# Editing a minibinder against a DUF86 domain-containing protein

The target, a bacterial DUF86 domain-containing protein: MNRDKVYIEHIIECIEKVEEMSLEGKGAFLDNYKVRDVILRNLQVMAESTQRISQDMKESNPNVKWSQISGFRNVLVHEYMGLDMELVWAVIENDIPILKKTIKNISKKL

The starting 64-residue minibinder: QEEEEEEEEEEDEEIEKEAKEAEKELESSEDSGEEKSFLLRLLALFRKVILKKKKRRKEERKRQ

Predicted structure:
């Protein structure tokens, strides 16, 4: 049963949706709740999907920062008026492209 | 009301535990500075959530 492939493909899909909505720009992310909510929801679903990846897959791909992505999911669900959206945007700009590359490399091996 | 306060304290303890875990990972990391950048942003996010929760509770106590 290849459930990891399903989660890997879903992770890539979520990242692509984040990237698409991010074309609206940082200002839209900060000021337009509809743009922001779509981005945040897809980031959360992406991070949750990484938690469902098998331990064997994670151990075979240690270049992906699995524990840090899980921590990112945890901060996203604790959006108790404390989430710094400028820092979230910095993650989108700087960290998400790296994650996309590493996840796509896993997808090529499936 | 008492159940709500207990659930809120448990969430705070989880958030603070996760921030401490991120701090420990940062201290033990052998990664270079660029590979640490996600962990640094994550730590900053946790710290901001904690600070805003503390500020909100301080304001709530003033109203009691």
């Amino acid at each position: 049963m290849n459930r990891d492939k399903v989660y890997i493909e879903h992770i890539i899909e979520c990242i692509e949706k984040v990237e698409e909505m991010s074309l609206e720009g940082k200002g839209a992310f900060l000021d337009n709740y509809k743009v922001r909510d779509v981005i945040l929801r897809n980031l959360q679903v992406m991070a949750e999907s990484t938690q469902r990846i098998s331990q064997d897959m994670k151990e075979s791909n240690p270049n992906v920062k699995w524990s840090q992505i899980s921590g990112f999911r945890n901060v996203l669900v604790h959006e108790y008026m404390g989430l710094d959206m400028e820092l979230v945007w910095a993650v989108i700009e700087n960290d998400i492209p790296i994650l996309k590359k590493t996840i796509k490399n896993i997808s090529k091996k499936l | 009301q008492e159940e709500e306060e207990e659930e809120e304290e448990e969430e705070d303890e989880e958030i603070e535990k996760e921030a401490k875990e991120a701090e420990k990972e940062l201290e033990s990391s052998e990664d270079s500075g660029e590979e640490k950048s996600f962990l640094l942003r994550l730590l900053a996010l946790f710290r901001k959530v904690i600070l805003k929760k503390k500020k909100r509770r301080k304001e709530e106590r003033k109203r009691q």

Every structure and binding outcome here is a computer prediction, not a measurement.

1. L42→M + L45→I, both in the binder's second helix, gave a variant predicted to bind far more tightly, and it became the parent sequence. M42 kept target Q68 and F72 while trading G71 for V91, perhaps because flexible methionine reaches further along this hydrophobic patch. I45 retained only target L87, losing F72, V75 and D84. The contacts alone do not explain so large a gain or say which edit supplied it.

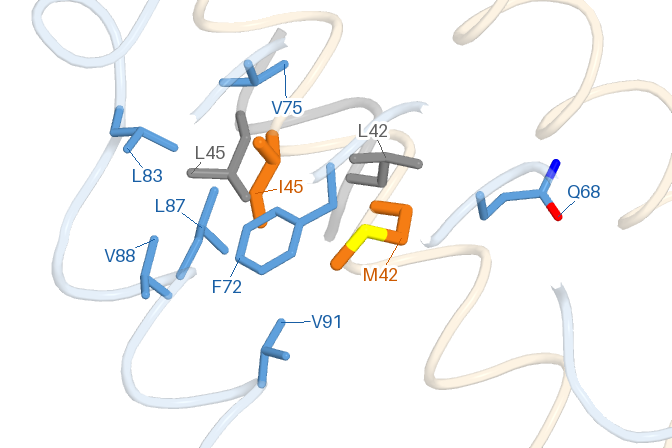
L42→M and L45→I near target F72, L87 and V91, with old side chains gray, new ones orange and target residues blue. Dashes in these pictures mark polar contacts in a single prediction; the text goes by what most predictions agree on, which may be fewer bonds.

2. With F38→W + L39→M + V49→L, all in helix 2, predicted binding was far weaker. F38 had rested against target K65, Q68, I69 and D95, L39 against K65 and Q68, and V49 against E79 and G82. The variant could not be placed reliably, so crowding by the larger tryptophan is only a guess.

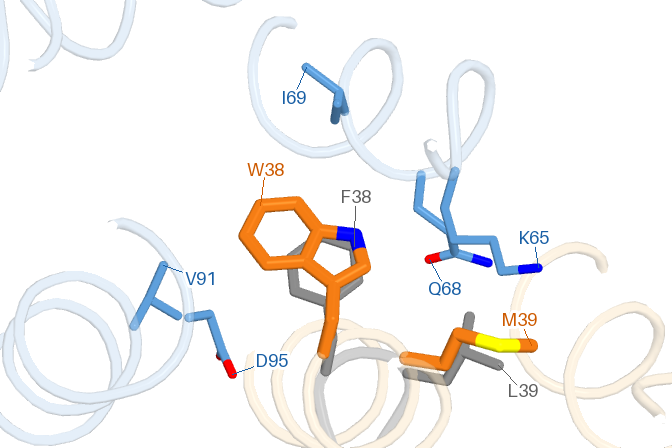
F38→W and L39→M near target K65, Q68, I69 and D95.

3. E18→A + F38→L + R41→M was predicted to bind far more weakly, with no dependable docking position. In helix 1, alanine could not reproduce E18's hydrogen bond to target N74. In helix 2, F38 lost its ring and R41 lost the charge that paired with target D95. Any of these losses could have mattered.

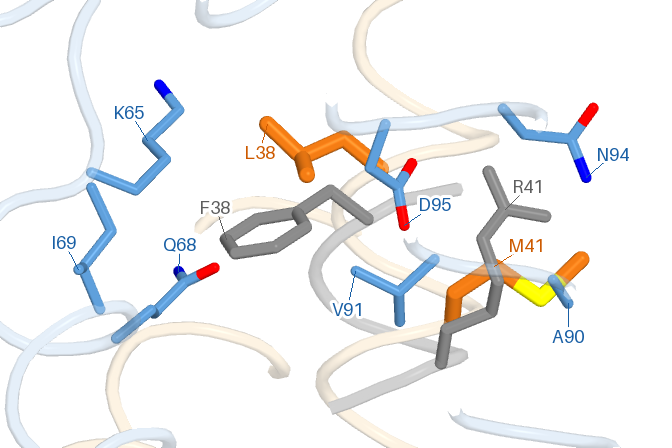
F38→L and R41→M near target Q68, V91, N94 and D95.

4. E21→G + E25→L + F46→M also made predicted binding far weaker and left the complex uncertain. The two helix 1 glutamates had supplied a hydrogen bond to target S67 and a salt bridge to K65, while F46 in helix 2 had covered G71 and V75. Glycine also tends to destabilize helices, adding another possible cost.

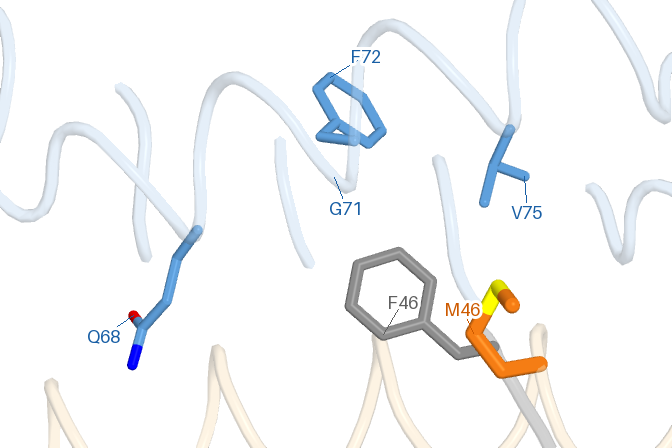
F46→M near target G71, F72 and V75.

5. After D31→N + F38→H, the binder was expected to bind far more weakly, and no trustworthy arrangement emerged. The loop edit removed the charge behind a salt bridge to target K65. Histidine kept a ring at 38, but a smaller, more polar one that may suit target I69 poorly.

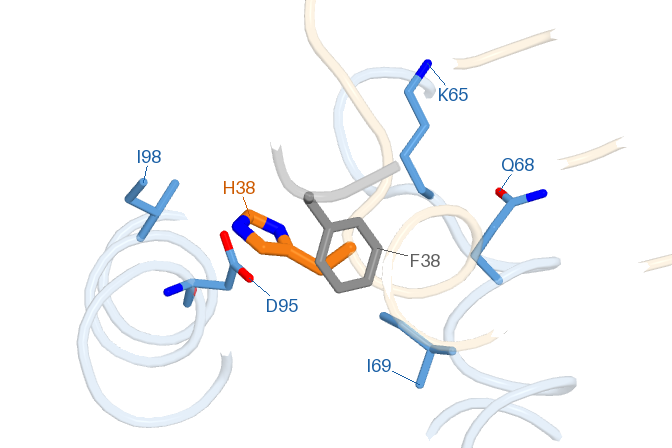
F38→H near target Q68, I69 and D95, with the variant laid onto the parent's pose.

6. E18→T + I45→F left predicted binding about the same, so the parent sequence stayed. T18 exchanged target G71 and N74 for contact and a backbone hydrogen bond with Q68. F45 spread beyond L87 to target F72, V75 and L83, while binder M42 lost V91. The patch apparently had room for a ring, though gains and losses may have cancelled.

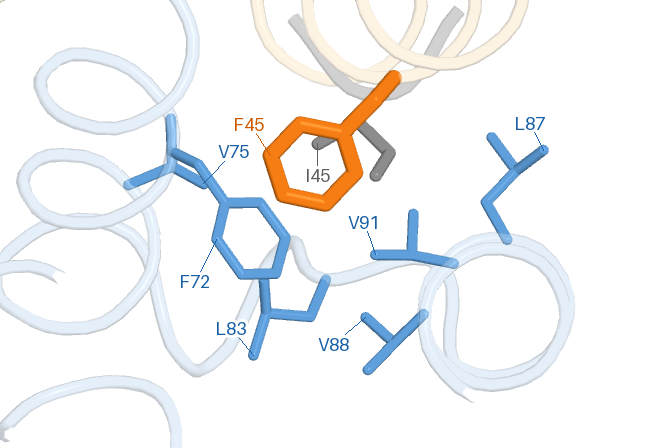
I45→F near target F72, V75, L83 and L87.

7. E25→W + E34→A + K52→M was predicted to bind more weakly. W25 only grazed target K65, where glutamate had formed a salt bridge. In helix 2, A34 and M52 kept just faint contact with target I98 and G82, respectively. Binder E18 also lost its hydrogen bond to N74, so the cost may have been spread over several sites.

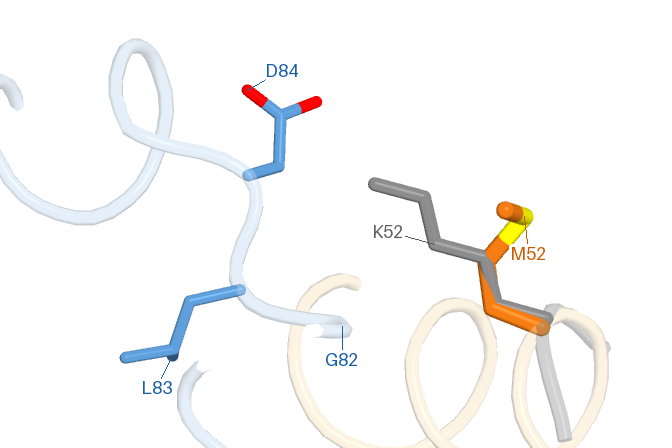
K52→M near target G82, L83 and D84.

8. For E14→Q + E25→D + K53→A, the prediction was weaker binding. Q14 in helix 1 lost the hydrogen bond to target N74, and A53 in helix 2 lost the salt bridge to E79. D25 stayed acidic but bonded to target Q68 instead of K65, suggesting that glutamate's extra reach helped.

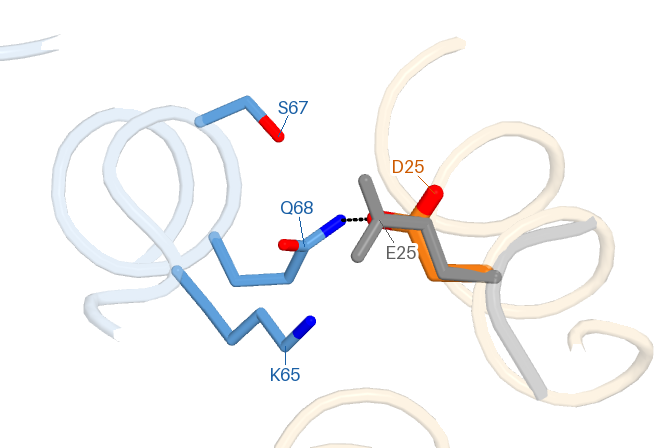
E25→D near target K65, S67 and Q68.

9. R41→W + K52→R was predicted to bind far more weakly, with no reliable placement on the target. Binder R41 had lain along target A90, V91 and N94 and paired with D95, a charge interaction tryptophan cannot make. That seems a likelier cause than the conservative swap beside target G82, though neither edit was tried alone.

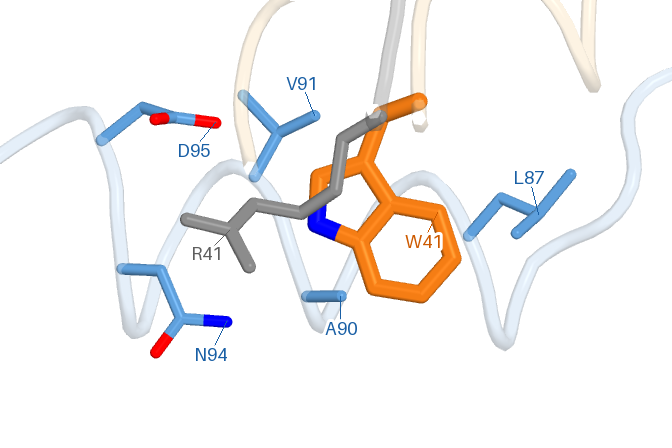
R41→W near target A90, V91, N94 and D95.

10. E21→D + L39→M + I45→D made predicted binding far weaker. The binder docked differently, with M39 leaving target K65 and Q68 for I69, F72, V91 and D95. D21 had no consistent partner, and D45 hardly reached target L87. Placing a charge against that hydrophobic patch may have driven the shift.

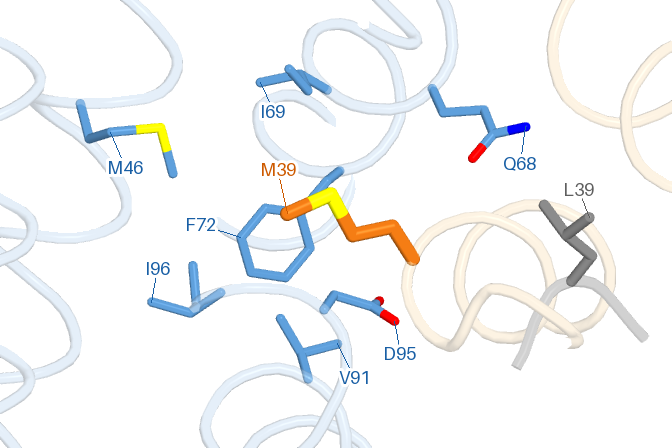
L39→M near target I69, F72, V91 and D95, with the old binder laid onto the new pose.

11. With E21→D + L39→K, the variant was expected to bind more weakly. The shorter D21 lost the hydrogen bond to target S67. K39 still lay against target K65 and Q68 but brought a positive charge close to K65, plausibly repelling it. Binder E25's salt bridge to that lysine also disappeared.

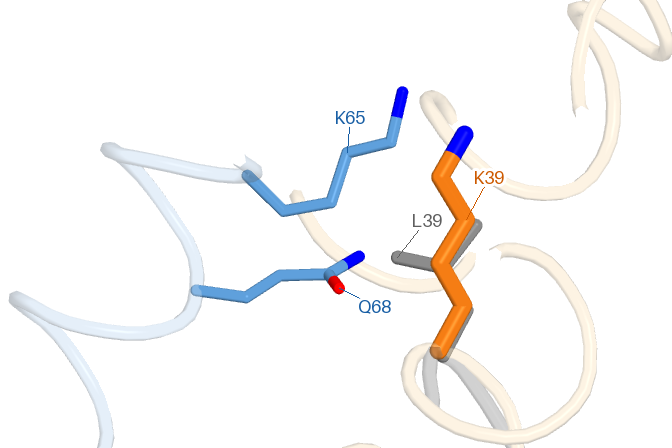
L39→K near target K65 and Q68.

12. E18→D + D31→N + A44→G was predicted to bind more tightly and became the new parent sequence. D18 kept the contacts with target G71 and N74, N31 replaced the salt bridge to K65 with a hydrogen bond, and G44 in helix 2 largely withdrew from L87. Binder I45 gained target F72, so the smaller side chains may have let the helices settle differently, though no single edit can be credited. Tolerance of N31 here points to F38→H as the likelier problem in variant 5.

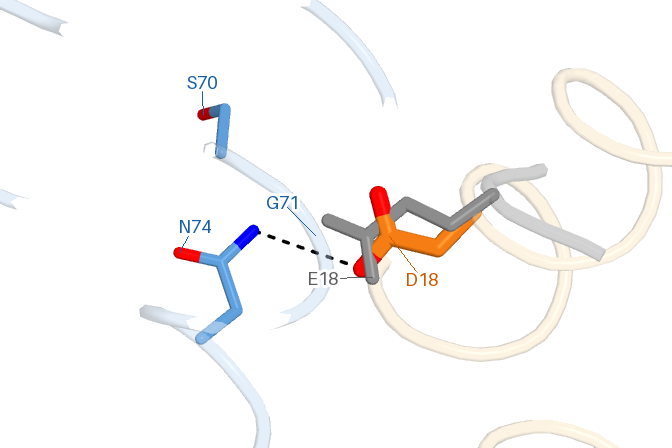
E18→D near target S70, G71 and N74.

13. A22→T + E35→Q made no real difference to predicted binding and was not kept. In helix 1, T22 turned a marginal contact with target Q68 into a hydrogen bond, while binder E21 lost its own bond there. In helix 2, Q35 stayed against target K65 but swapped the salt bridge for a hydrogen bond to the N63 backbone, possibly an even trade.

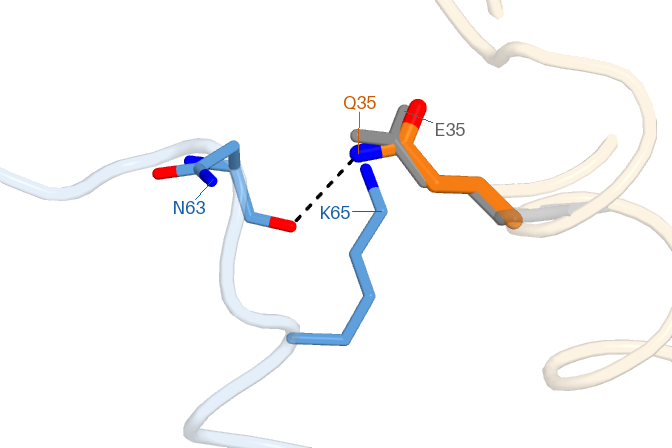
E35→Q near target N63 and K65.

14. E21→K + E34→K + L39→K was predicted to bind far more weakly. K21 lay against target S67 instead of bonding to Q68, K34 kept I98, and K39 again sat close to K65. Binder D18 lost its hydrogen bond to N74, and E25 its salt bridge to K65. The added positive charge probably suited the area around that target lysine poorly.

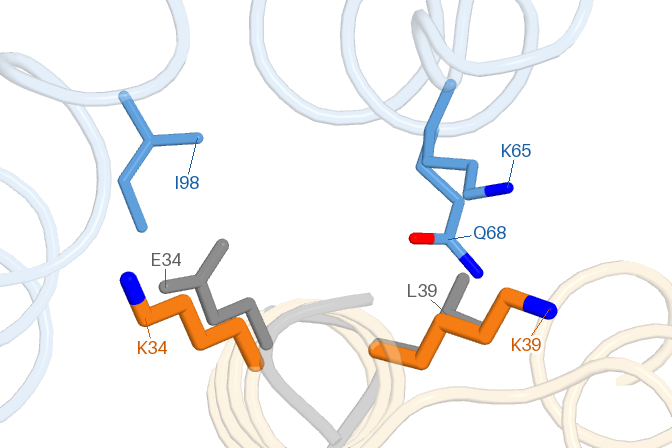
L39→K and E34→K near target K65, Q68 and I98.

15. Under E35→Q + R61→E, predicted binding was essentially unchanged, and the parent sequence stayed. Q35 again traded its salt bridge with target K65 for a bond to the N63 backbone. Position 61, late in helix 2, made no lasting target contact with either charge, which may explain why the reversal was tolerated.

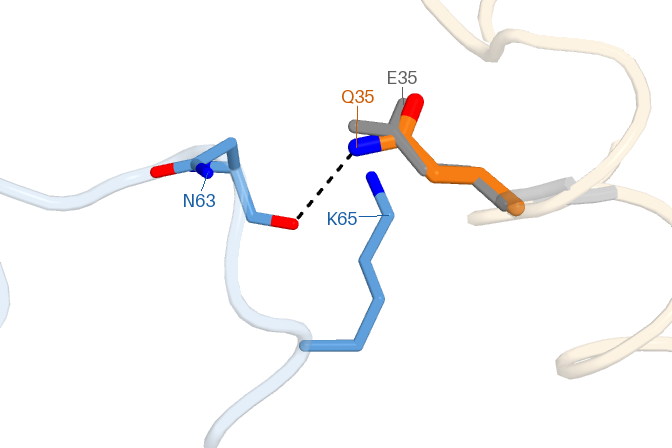
E35→Q beside target N63 and K65.

16. I15→T + E35→Q was expected to bind about as tightly as the parent sequence and was not kept. In helix 1, I15 had only brushed target V75, and T15 brushed V75 and E79. Q35 repeated its exchange, and three level results suggest that position 35 did not need its charge.

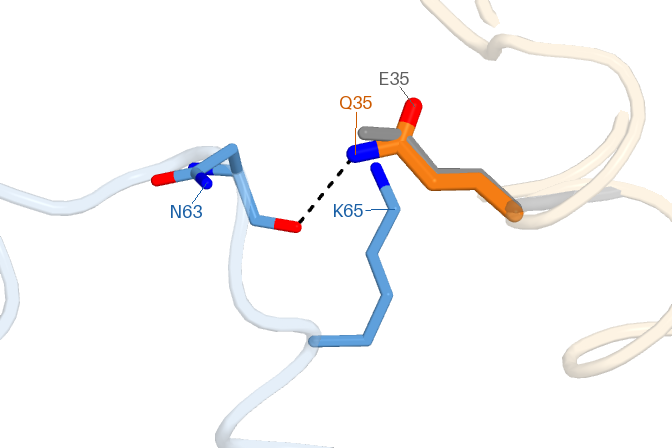
E35→Q with target residues N63 and K65.

The best design was variant 12, carrying E18→D + D31→N + L42→M + A44→G + L45→I and predicted to bind far more tightly than the start: QEEEEEEEEEEDEEIEKDAKEAEKELESSENSGEEKSFLLRMLGIFRKVILKKKKRRKEERKRQ

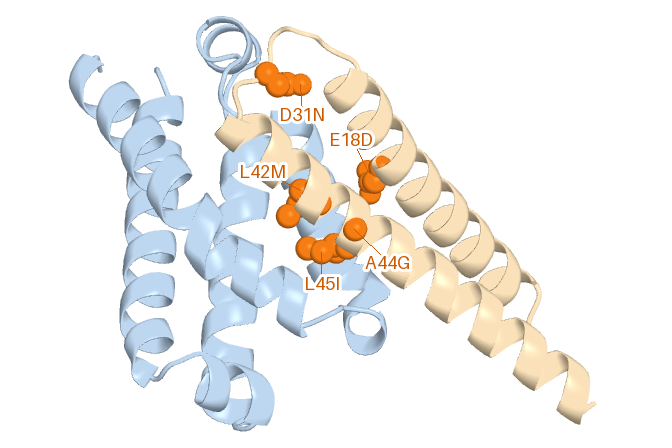
The final complex, with the target pale blue, the binder pale orange and side chains that differ from the start as orange spheres.

The predictions favor a hydrophobic face on the binder's second helix. That means phenylalanine at 38 against target K65, Q68 and D95, leucine at 39 beside it, methionine at 42 against F72 and V91, isoleucine or perhaps phenylalanine at 45 against F72 and L87, and phenylalanine at 46 over G71 and V75.

Around that face, they favor complementary polar groups. Binder R41, K48 and K53 paired with target D95, D84 and E79, and K52 bonded to the G82 backbone. D18 hydrogen-bonded to target N74 and E21 to Q68, while E25, N31 and E35 engaged K65. Positions 15, 35 and 61 appeared forgiving.

The predictions argue against positive charge near target K65, an acid at binder position 45, and replacing E21, E25, F38, L39 or R41. Every variant that did any of these was predicted to bind more weakly, although edits always came in groups, so each individual preference remains an inference.